Student: The target is an HTH luxR-type domain-containing protein from a Bacillota bacterium: MAQLPSPHRPNLLDQLSPREREILPLVAQGKDNREIGSILFISEKTAKNYVTSIRKKLGLKNRTQIALFALKEGIINLDDTID

The starting antibody Fv is: VH: EVKLEESGGGLVQPGGSMKLSCAASGFTFSNNNMDWVRQSPEKGLEWVAEITSKILGGAIHYAESVKGRFTVSRDDSKSSVYLQMNSLRAEDTGIYYCSGRDFEYWGQGTLVTVSA VL: QVVLTQSPGIMSASPGEKVTITCSASSSVKFIYWFQQKPGTSPKLWIYSTSKLASGVPARFRGSGSGTSYSLTISRMEAEDAATYYCQQFGRGTITFGGGTKLEIK

A model of the two together, with the target as the first chain:
């Protein structure tokens, strides 16, 4: 864990590019890199690299923490995470 | 405050070459994609080239109209992106913008005129 | 390659009028971005991910659409909204812009 999430940590989402802000909800909904690539018309490798970029910009350790972060910030809700 | 500043534009003859530079500040340059976009009265805005961040593989993409003639590059230590333009044509005339972080940031542009 | 066709090319609106600008894609895309440009200035990101307003954009602006059909709507035209608007898509291996819509105040 790089750090504890904080509801008062301003501008953390502002570090993400517009494209990364599009990808974040898809990761949090449990889409894998192939699915993200199909949805956004990009390669699986490109999707993987975006997920890595999001993780590093947010200071998160893994994909699970990205989903938890998105839930805490209200970017998605639990209904969105169930396929 | 984010700033992007293009330089290197000017007048050039058809078939000539020119190199544009864009210096960036106010954001983490190395983590973000950088693009070149040009604008002319006839065509409006036209995407030219992209070079992605190192994490995204440093991938380079070109518009079909410039492939083989233009080369985009970046130097993260100088927070700068470059566009080498060769074999210039009249249709390459326009204002060239440097744009960053997936088109969130734009410079003021530099004018390139390709005229005999 | 995805071609974006904007309509209309030029339009005028009186203050308070509802304005709708369209962007049609030659192939299905996932998201459309919109840029505002005033004479003598650089484009500004205005709407991203089809419907999300960029920072500082007035709430009277709305983006919508899916597939091949997208729009930018101004609920009530204001003089400061006079500008040229461009749509853009990321994807399918390219980045492309629409031809622009020049919006003038009457």
């Amino acid at each position: 864990m790089a750090q504890l999430p904080s509801p008062h940590r301003p501008n953390l989402l502002d570090q993400l590019s517009p494209r990364e802000r599009e990808i974040l909800p898809l990761v949090a909904q449990g889409k894998d890199n192939r699915e993200i690539g199909s949805i956004l018309f990009i390669s699986e490798k490109t999707a993987k690299n975006y997920v890595t970029s999001i993780r590093k910009k947010l200071g998160l350790k893994n994909r699970t923490q990205i989903a938890l972060f998105a839930l805490k910030e209200g970017i998605i809700n639990l209904d969105d995470t169930i396929d | 405050e984010v700033k992007l500043e293009e330089s290197g534009g000017g007048l050039v003859q058809p078939g000539g070459s020119m190199k544009l530079s864009c210096a960036a500040s106010g954001f983490t340059f190395s983590n973000n994609n950088m693009d070149w976009v040009r604008q002319s009265p006839e065509k409006g805005l036209e995407w030219v080239a992209e070079i992605t961040s190192k994490i995204l593989g440093g991938a380079i993409h070109y518009a079909e109209s410039v492939k083989g003639r233009f080369t985009v590059s970046r130097d993260d230590s100088k927070s700068s992106v470059y566009l080498q333009m060769n074999s210039l044509r009249a249709e390459d005339t326009g204002i060239y913008y440097c744009s960053g972080r997936d088109f969130e940031y734009w410079g003021q542009g530099t004018l390139v005129t390709v005229s005999a | 390659q995805v071609v974006l066709t904007q309509s209309p090319g030029i339009m005028s609106a009186s203050p308070g009028e509802k304005v709708t600008i369209t962007c049609s894609a030659s192939s299905s895309v996932k998201f459309i971005y919109w840029f505002q440009q005033k004479p003598g200035t650089s484009p500004k990101l205005w709407i991203y991910s089809t419907s999300k307003l960029a920072s500082g954009v007035p709430a009277r602006f709305r983006g919508s659409g899916s597939g091949t059909s997208y729009s930018l709507t101004i609920s009530r035209m204001e003089a400061e909204d006079a500008a040229t608007y461009y749509c853009q898509q990321f994807g399918r291996g390219t980045i492309t812009f629409g031809g622009g819509t020049k919006l003038e105040i009457k």

All structures and outcomes here are computed predictions, and real binding may differ.

The first candidate mutates HC Arg101 to Asp, HC Asp102 to Gly, LC Tyr48 to Phe and LC Gly91 to Arg, numbering sequentially along each chain. Originally, the HC pair hydrogen-bonds to target Asp14, Leu16 and Ser17, LC Tyr48 rests against target Pro18 and Arg21, and LC Gly91 grazes target Arg19. Is the effect enhancing, neutral or detrimental?

Tutor: Strongly detrimental, by prediction. No reliable pose emerges, so lost hydrogen bonds are only a possible cause.

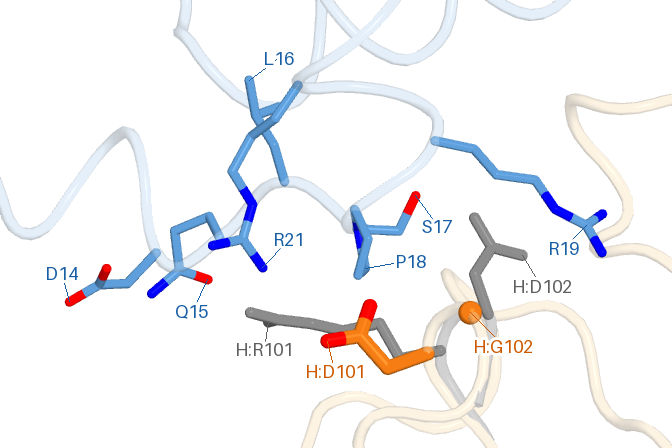
HC Arg101 to Asp and HC Asp102 to Gly near target Ser17, with old side chains gray, new ones orange and target residues blue. These views use one predicted model apiece and draw its polar contacts as dashes; a bond that most other predictions lack is treated as absent in the text.

Student: Briefly, how about HC Arg101 to Ala with LC Lys30 to Gly? The arginine hydrogen-bonds to the target backbone, and the lysine contacts target Ile39, Leu40 and Phe41.

Tutor: Little predicted effect. Both positions lose most contact, but LC Tyr33 gains a hydrogen bond to the target's Arg19 backbone, perhaps compensating.

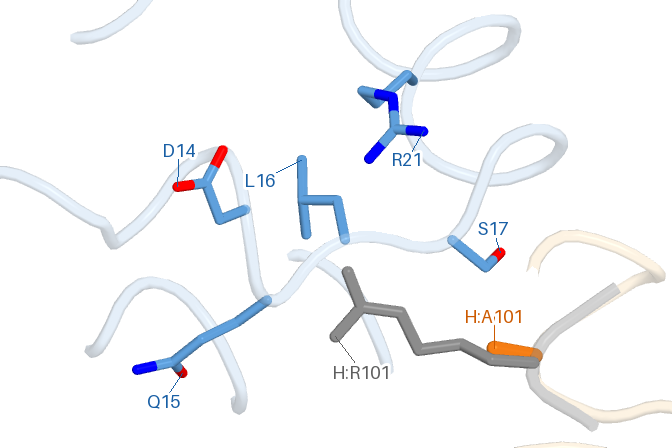
HC Arg101 to Ala beside target Asp14 to Ser17.

Student: Tell me whether LC Val29 to Phe with LC Phe90 to Glu affects binding. The valine grazes target Phe41, and the phenylalanine lies against target Arg19.

Tutor: It doesn't appear to in the prediction. LC Glu90 forms a salt bridge with target Arg19. LC Phe29 meets target Phe41 while LC Arg92 stops packing there, possibly an even trade.

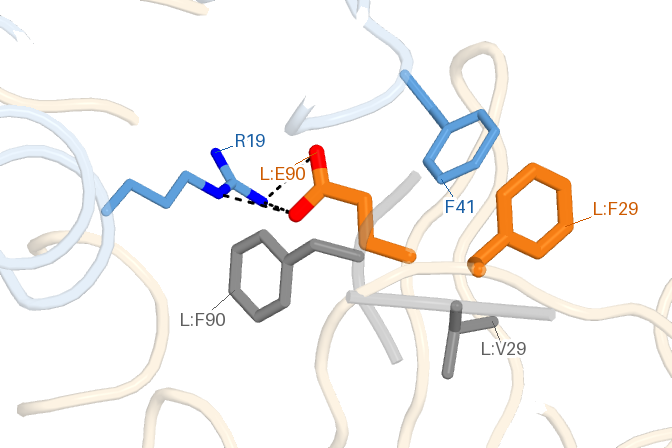
LC Phe90 to Glu and LC Val29 to Phe with target Arg19 and Phe41.

Student: Is HC Arg101 to Ala with LC Phe90 to Thr likely to hurt? The old residues contact target Asp14 to Ser17 and target Arg19, respectively.

Tutor: Yes, it is predicted to. LC Thr90 hydrogen-bonds to target Arg19, but that may not repay the backbone bonds HC Ala101 cannot make.

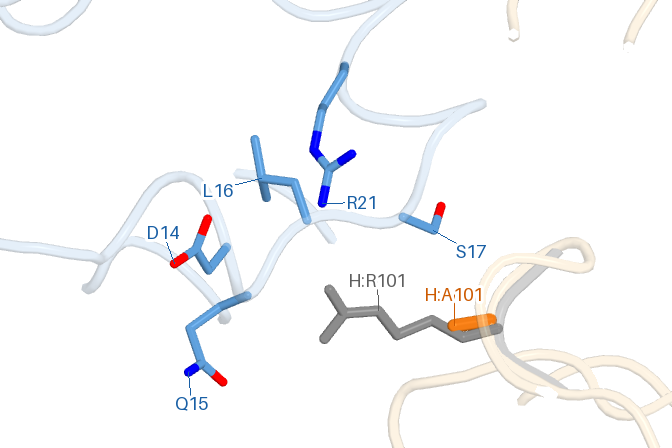
HC Arg101 to Ala near target Asp14 and Leu16.

Student: How does binding favorability change with HC Leu56 to Val, HC Asp102 to Asn, LC Phe90 to Met and LC Gly91 to Met? The leucine touches target Asn49 and Tyr50, and the others border target Arg19.

Tutor: Predicted favorability goes down. LC Met90 makes a backbone hydrogen bond to target Arg19, and LC Met91 reaches target Phe41. However, HC Val56 loses target Asn49, and HC Asn102 loses target Arg19. Removing negative charge beside that arginine may contribute.

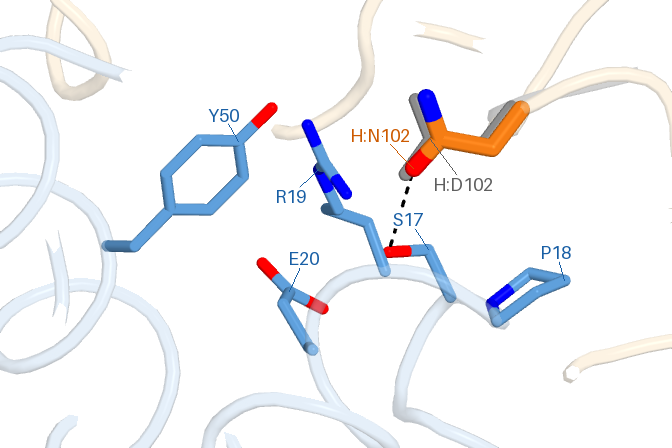
HC Asp102 to Asn near target Ser17 and Arg19.

Student: With HC Glu104 to Gln and LC Ser28 to Lys, is binding more or less avid than for the best design so far? The glutamate pairs with target Arg21, and the serine brushes target Phe41.

Tutor: About equally avid, as modelled. The salt bridge disappears and LC Lys28 adds little contact, suggesting that bridge is dispensable.

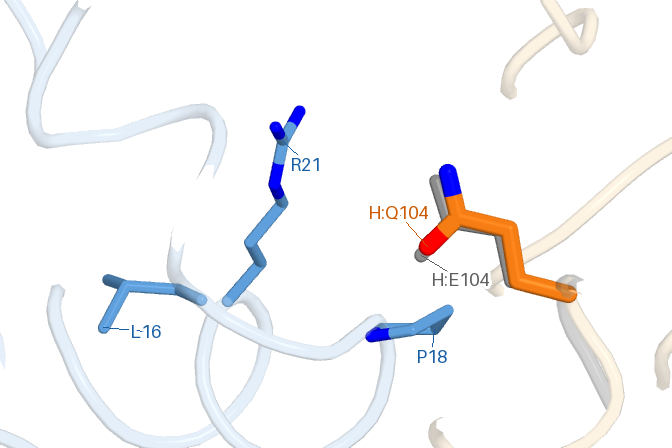
HC Glu104 to Gln near target Pro18 and Arg21.

Student: Classify HC Arg101 to Trp with LC Gly91 to Phe. The arginine bonds to the target backbone, while the glycine hardly reaches the target.

Tutor: Detrimental, the prediction says. HC Trp101 covers target Gln15 to Ser17, and LC Phe91 meets target Arg19, Glu22 and Leu40. That bulk apparently cannot replace the lost hydrogen bonds and LC Tyr33's contact with target Pro18.

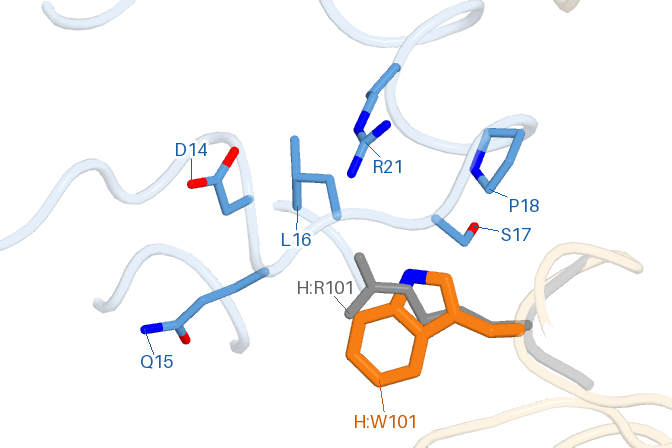
HC Arg101 to Trp beside target Gln15 to Ser17.

Student: Briefly, LC Ser28 to Arg with LC Lys30 to Gly? The serine skims target Phe41, and the lysine contacts target Ile39 to Phe41.

Tutor: It improves predicted binding, becoming the best design so far. LC Arg28 lies against target Phe41, an aromatic partner that suits arginine's flat, charged tip. LC Gly30 again accompanies LC Tyr33's bond to the target's Arg19 backbone. These gains may outweigh HC contacts lost at target Leu16 and Tyr50.

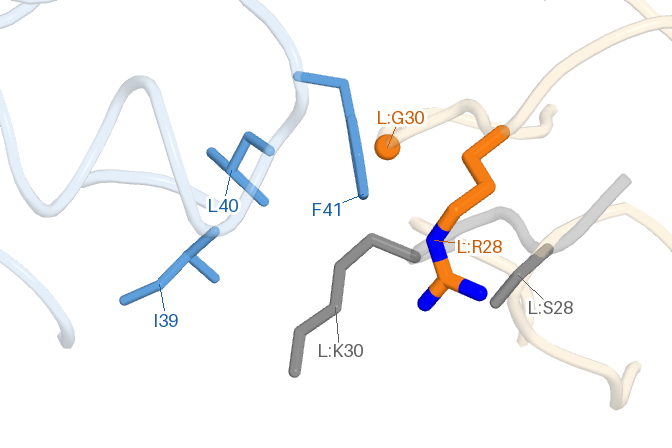
LC Ser28 to Arg and LC Lys30 to Gly by target Ile39 to Phe41.

Student: Do HC Phe103 to Met, LC Gly30 to Leu, LC Tyr33 to Phe and LC Phe90 to Leu affect binding? Both phenylalanines and the tyrosine adjoin target Arg19, and the glycine grazes target Leu40.

Tutor: They seem to: predicted binding weakens sharply. LC Leu30 contacts target Ile39 to Phe41 and LC Leu90 keeps target Arg19, but HC Met103 makes no stable contact. LC Phe33 lacks the hydroxyl for the backbone bond, a plausible cost.

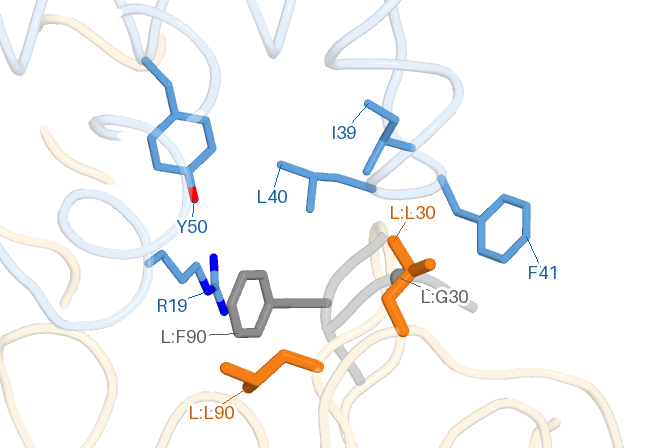
LC Gly30 to Leu and LC Phe90 to Leu near target Leu40 and Arg19.

Student: Would HC Ile55 to Leu, HC Asp102 to Trp, LC Gly30 to Glu and LC Arg92 to Trp hurt? In order, the old residues touch target Thr52 and Lys56, pair with target Arg19, graze target Glu22, and bond backbone to backbone with target Phe41.

Tutor: Yes, severely, in the prediction. No dependable pose remains to inspect, though losing the salt bridge or placing acid near target Glu22 could contribute.

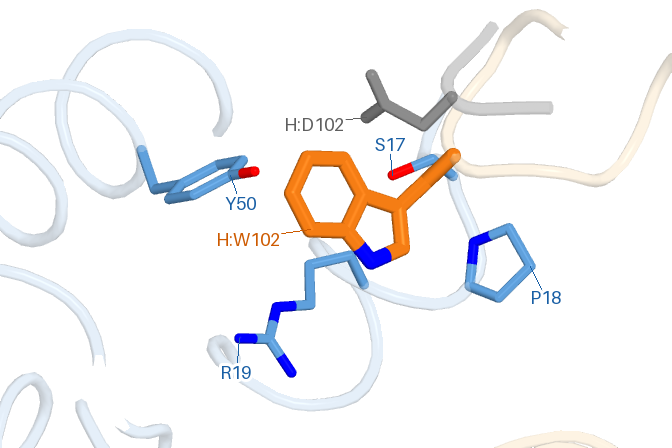
HC Asp102 to Trp near target Ser17 and Arg19.

Student: What happens to favorability with LC Ile32 to Phe and LC Arg92 to Pro? The isoleucine has no lasting target contact, and the arginine makes that backbone bond to target Phe41.

Tutor: It is predicted to rise, and both mutations carry forward. LC Pro92 trades the bond for packing against target Phe41, while LC Phe32 stays off the target. HC Asp102 gains a bond to the target's Arg19 backbone, and HC Leu56 regains target Tyr50. Either mutation might help the loops settle.

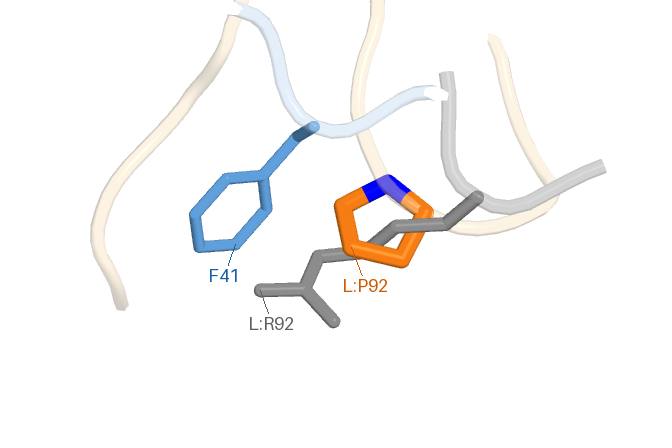
LC Arg92 to Pro beside target Phe41.

Student: Is binding more or less avid with LC Phe31 to Leu and LC Phe90 to Trp? Both phenylalanines contact target Arg19, and the first also meets target Glu22 and Leu40.

Tutor: Less avid, as computed. LC Trp90 reaches target Ile42 and Tyr50, but LC Leu31 loses target Arg19, and both bonds to that arginine's backbone vanish. The fit there is probably disturbed.

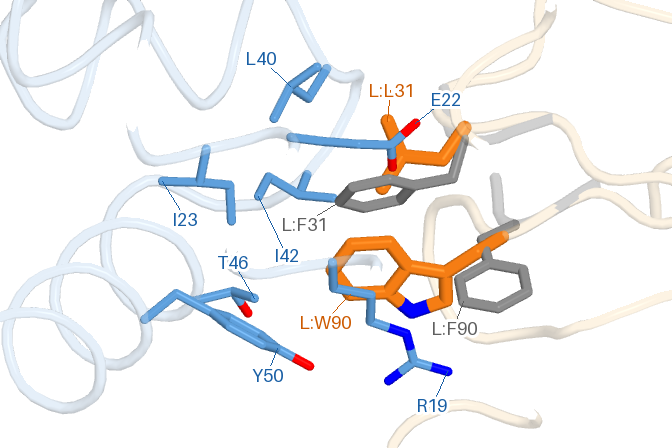
LC Phe31 to Leu and LC Phe90 to Trp around target Arg19.

Student: Classify HC Arg101 to Lys with LC Phe31 to Leu. The arginine bonds to the target's Asp14 backbone, and the phenylalanine spans target Arg19, Glu22 and Leu40.

Tutor: Predicted to be detrimental. HC Lys101 keeps that bond, whereas LC Leu31 again loses target Arg19, hinting that the aromatic ring matters.

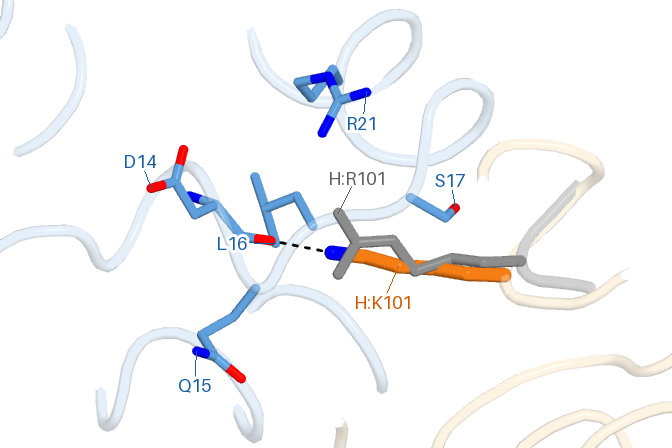
HC Arg101 to Lys near target Asp14 and Ser17.

Student: Briefly, LC Phe31 to Asp with LC Phe90 to Trp, replacing both rings against target Arg19?

Tutor: It greatly impairs predicted binding. LC Trp90 still touches target Arg19. LC Asp31 forms a salt bridge with it but sits near negative target Glu22. Leucine fared less badly with the same tryptophan, so repulsion and lost packing probably outweigh the bridge.

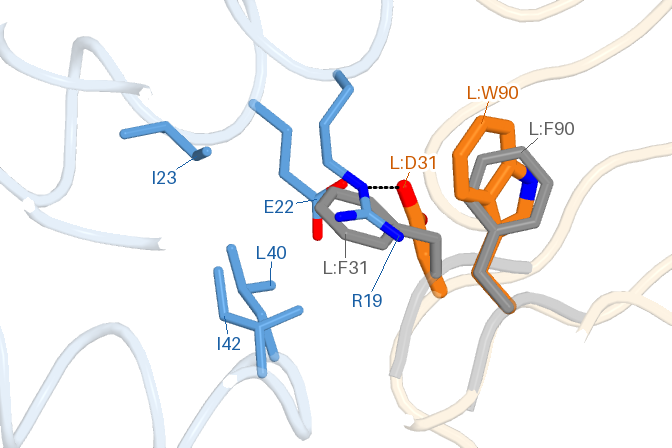
LC Phe31 to Asp and LC Phe90 to Trp near target Arg19 and Glu22.

Student: Do HC Asp102 to Asn and LC Tyr48 to Ser affect binding? The aspartate engages target Ser17 to Arg19, and the tyrosine rests on target Pro18 and Arg21.

Tutor: They seem to: predicted binding weakens drastically, leaving no credible pose. Losing a charge and a ring around target Pro18 may unseat the binder.

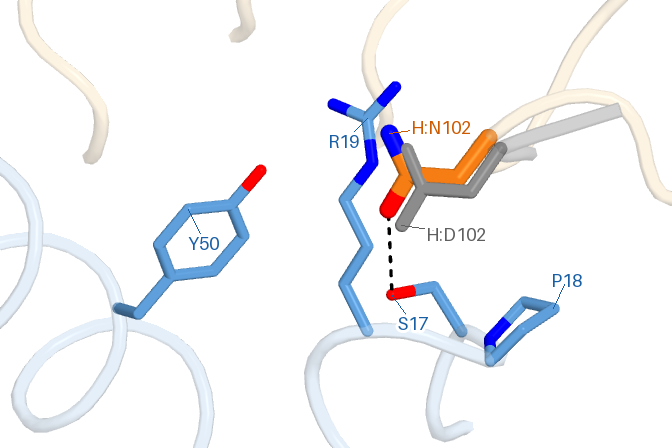
HC Asp102 to Asn beside target Ser17 to Arg19.

Student: Would HC Asn31 to Asp, HC Ile55 to Val, HC Gly57 to Asp and LC Phe90 to Thr hurt? The asparagine grazes target Lys57, and the isoleucine touches target Thr52, Ser53 and Lys56. The glycine makes no stable contact, and the phenylalanine meets target Arg19.

Tutor: No, they are predicted to help, and all are kept. HC Asp57 pairs with target Lys45 and hydrogen-bonds to target Asn49. HC Val55 retains target Thr52 and Ser53, while HC Asp31 and LC Thr90 make only faint contact. Added acid plausibly suits this lysine-rich helix, though no mutation is tested alone.

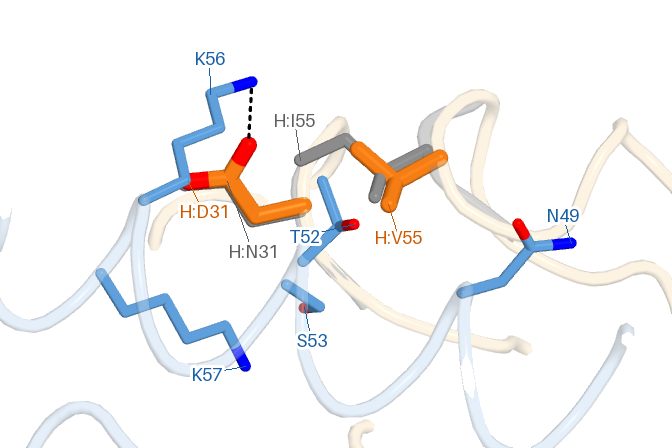
HC Ile55 to Val and HC Asn31 to Asp near target Thr52, Ser53 and Lys57.

Student: Which design is best overall?

Tutor: That last candidate, predicted to bind far better than the start: VH: EVKLEESGGGLVQPGGSMKLSCAASGFTFSDNNMDWVRQSPEKGLEWVAEITSKVLDGAIHYAESVKGRFTVSRDDSKSSVYLQMNSLRAEDTGIYYCSGRDFEYWGQGTLVTVSA VL: QVVLTQSPGIMSASPGEKVTITCSASSRVGFFYWFQQKPGTSPKLWIYSTSKLASGVPARFRGSGSGTSYSLTISRMEAEDAATYYCQQTGPGTITFGGGTKLEIK

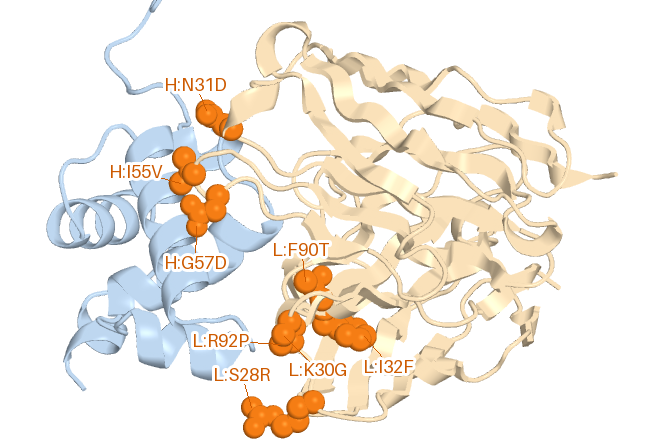
The final complex, with the target pale blue, the binder pale orange and mutated side chains as orange spheres.

Student: What does this target want from a binder?

Tutor: The predictions favor surrounding target Ser17 to Glu22 with an acid at HC Asp102, aromatic rings at LC Phe31 and LC Tyr48, and hydrogen-bond donors at LC Tyr33 and HC Arg101. They also favor LC Arg28 and LC Pro92 against target Phe41, a small LC Gly30, and HC Asp57 facing target Lys45, with HC Val55 and HC Leu56 packing nearby.

They argue against acid near target Glu22, replacing HC Asp102 or LC Tyr48, and enlarging LC Gly91. Since mutations always come in groups, each of these preferences remains an inference.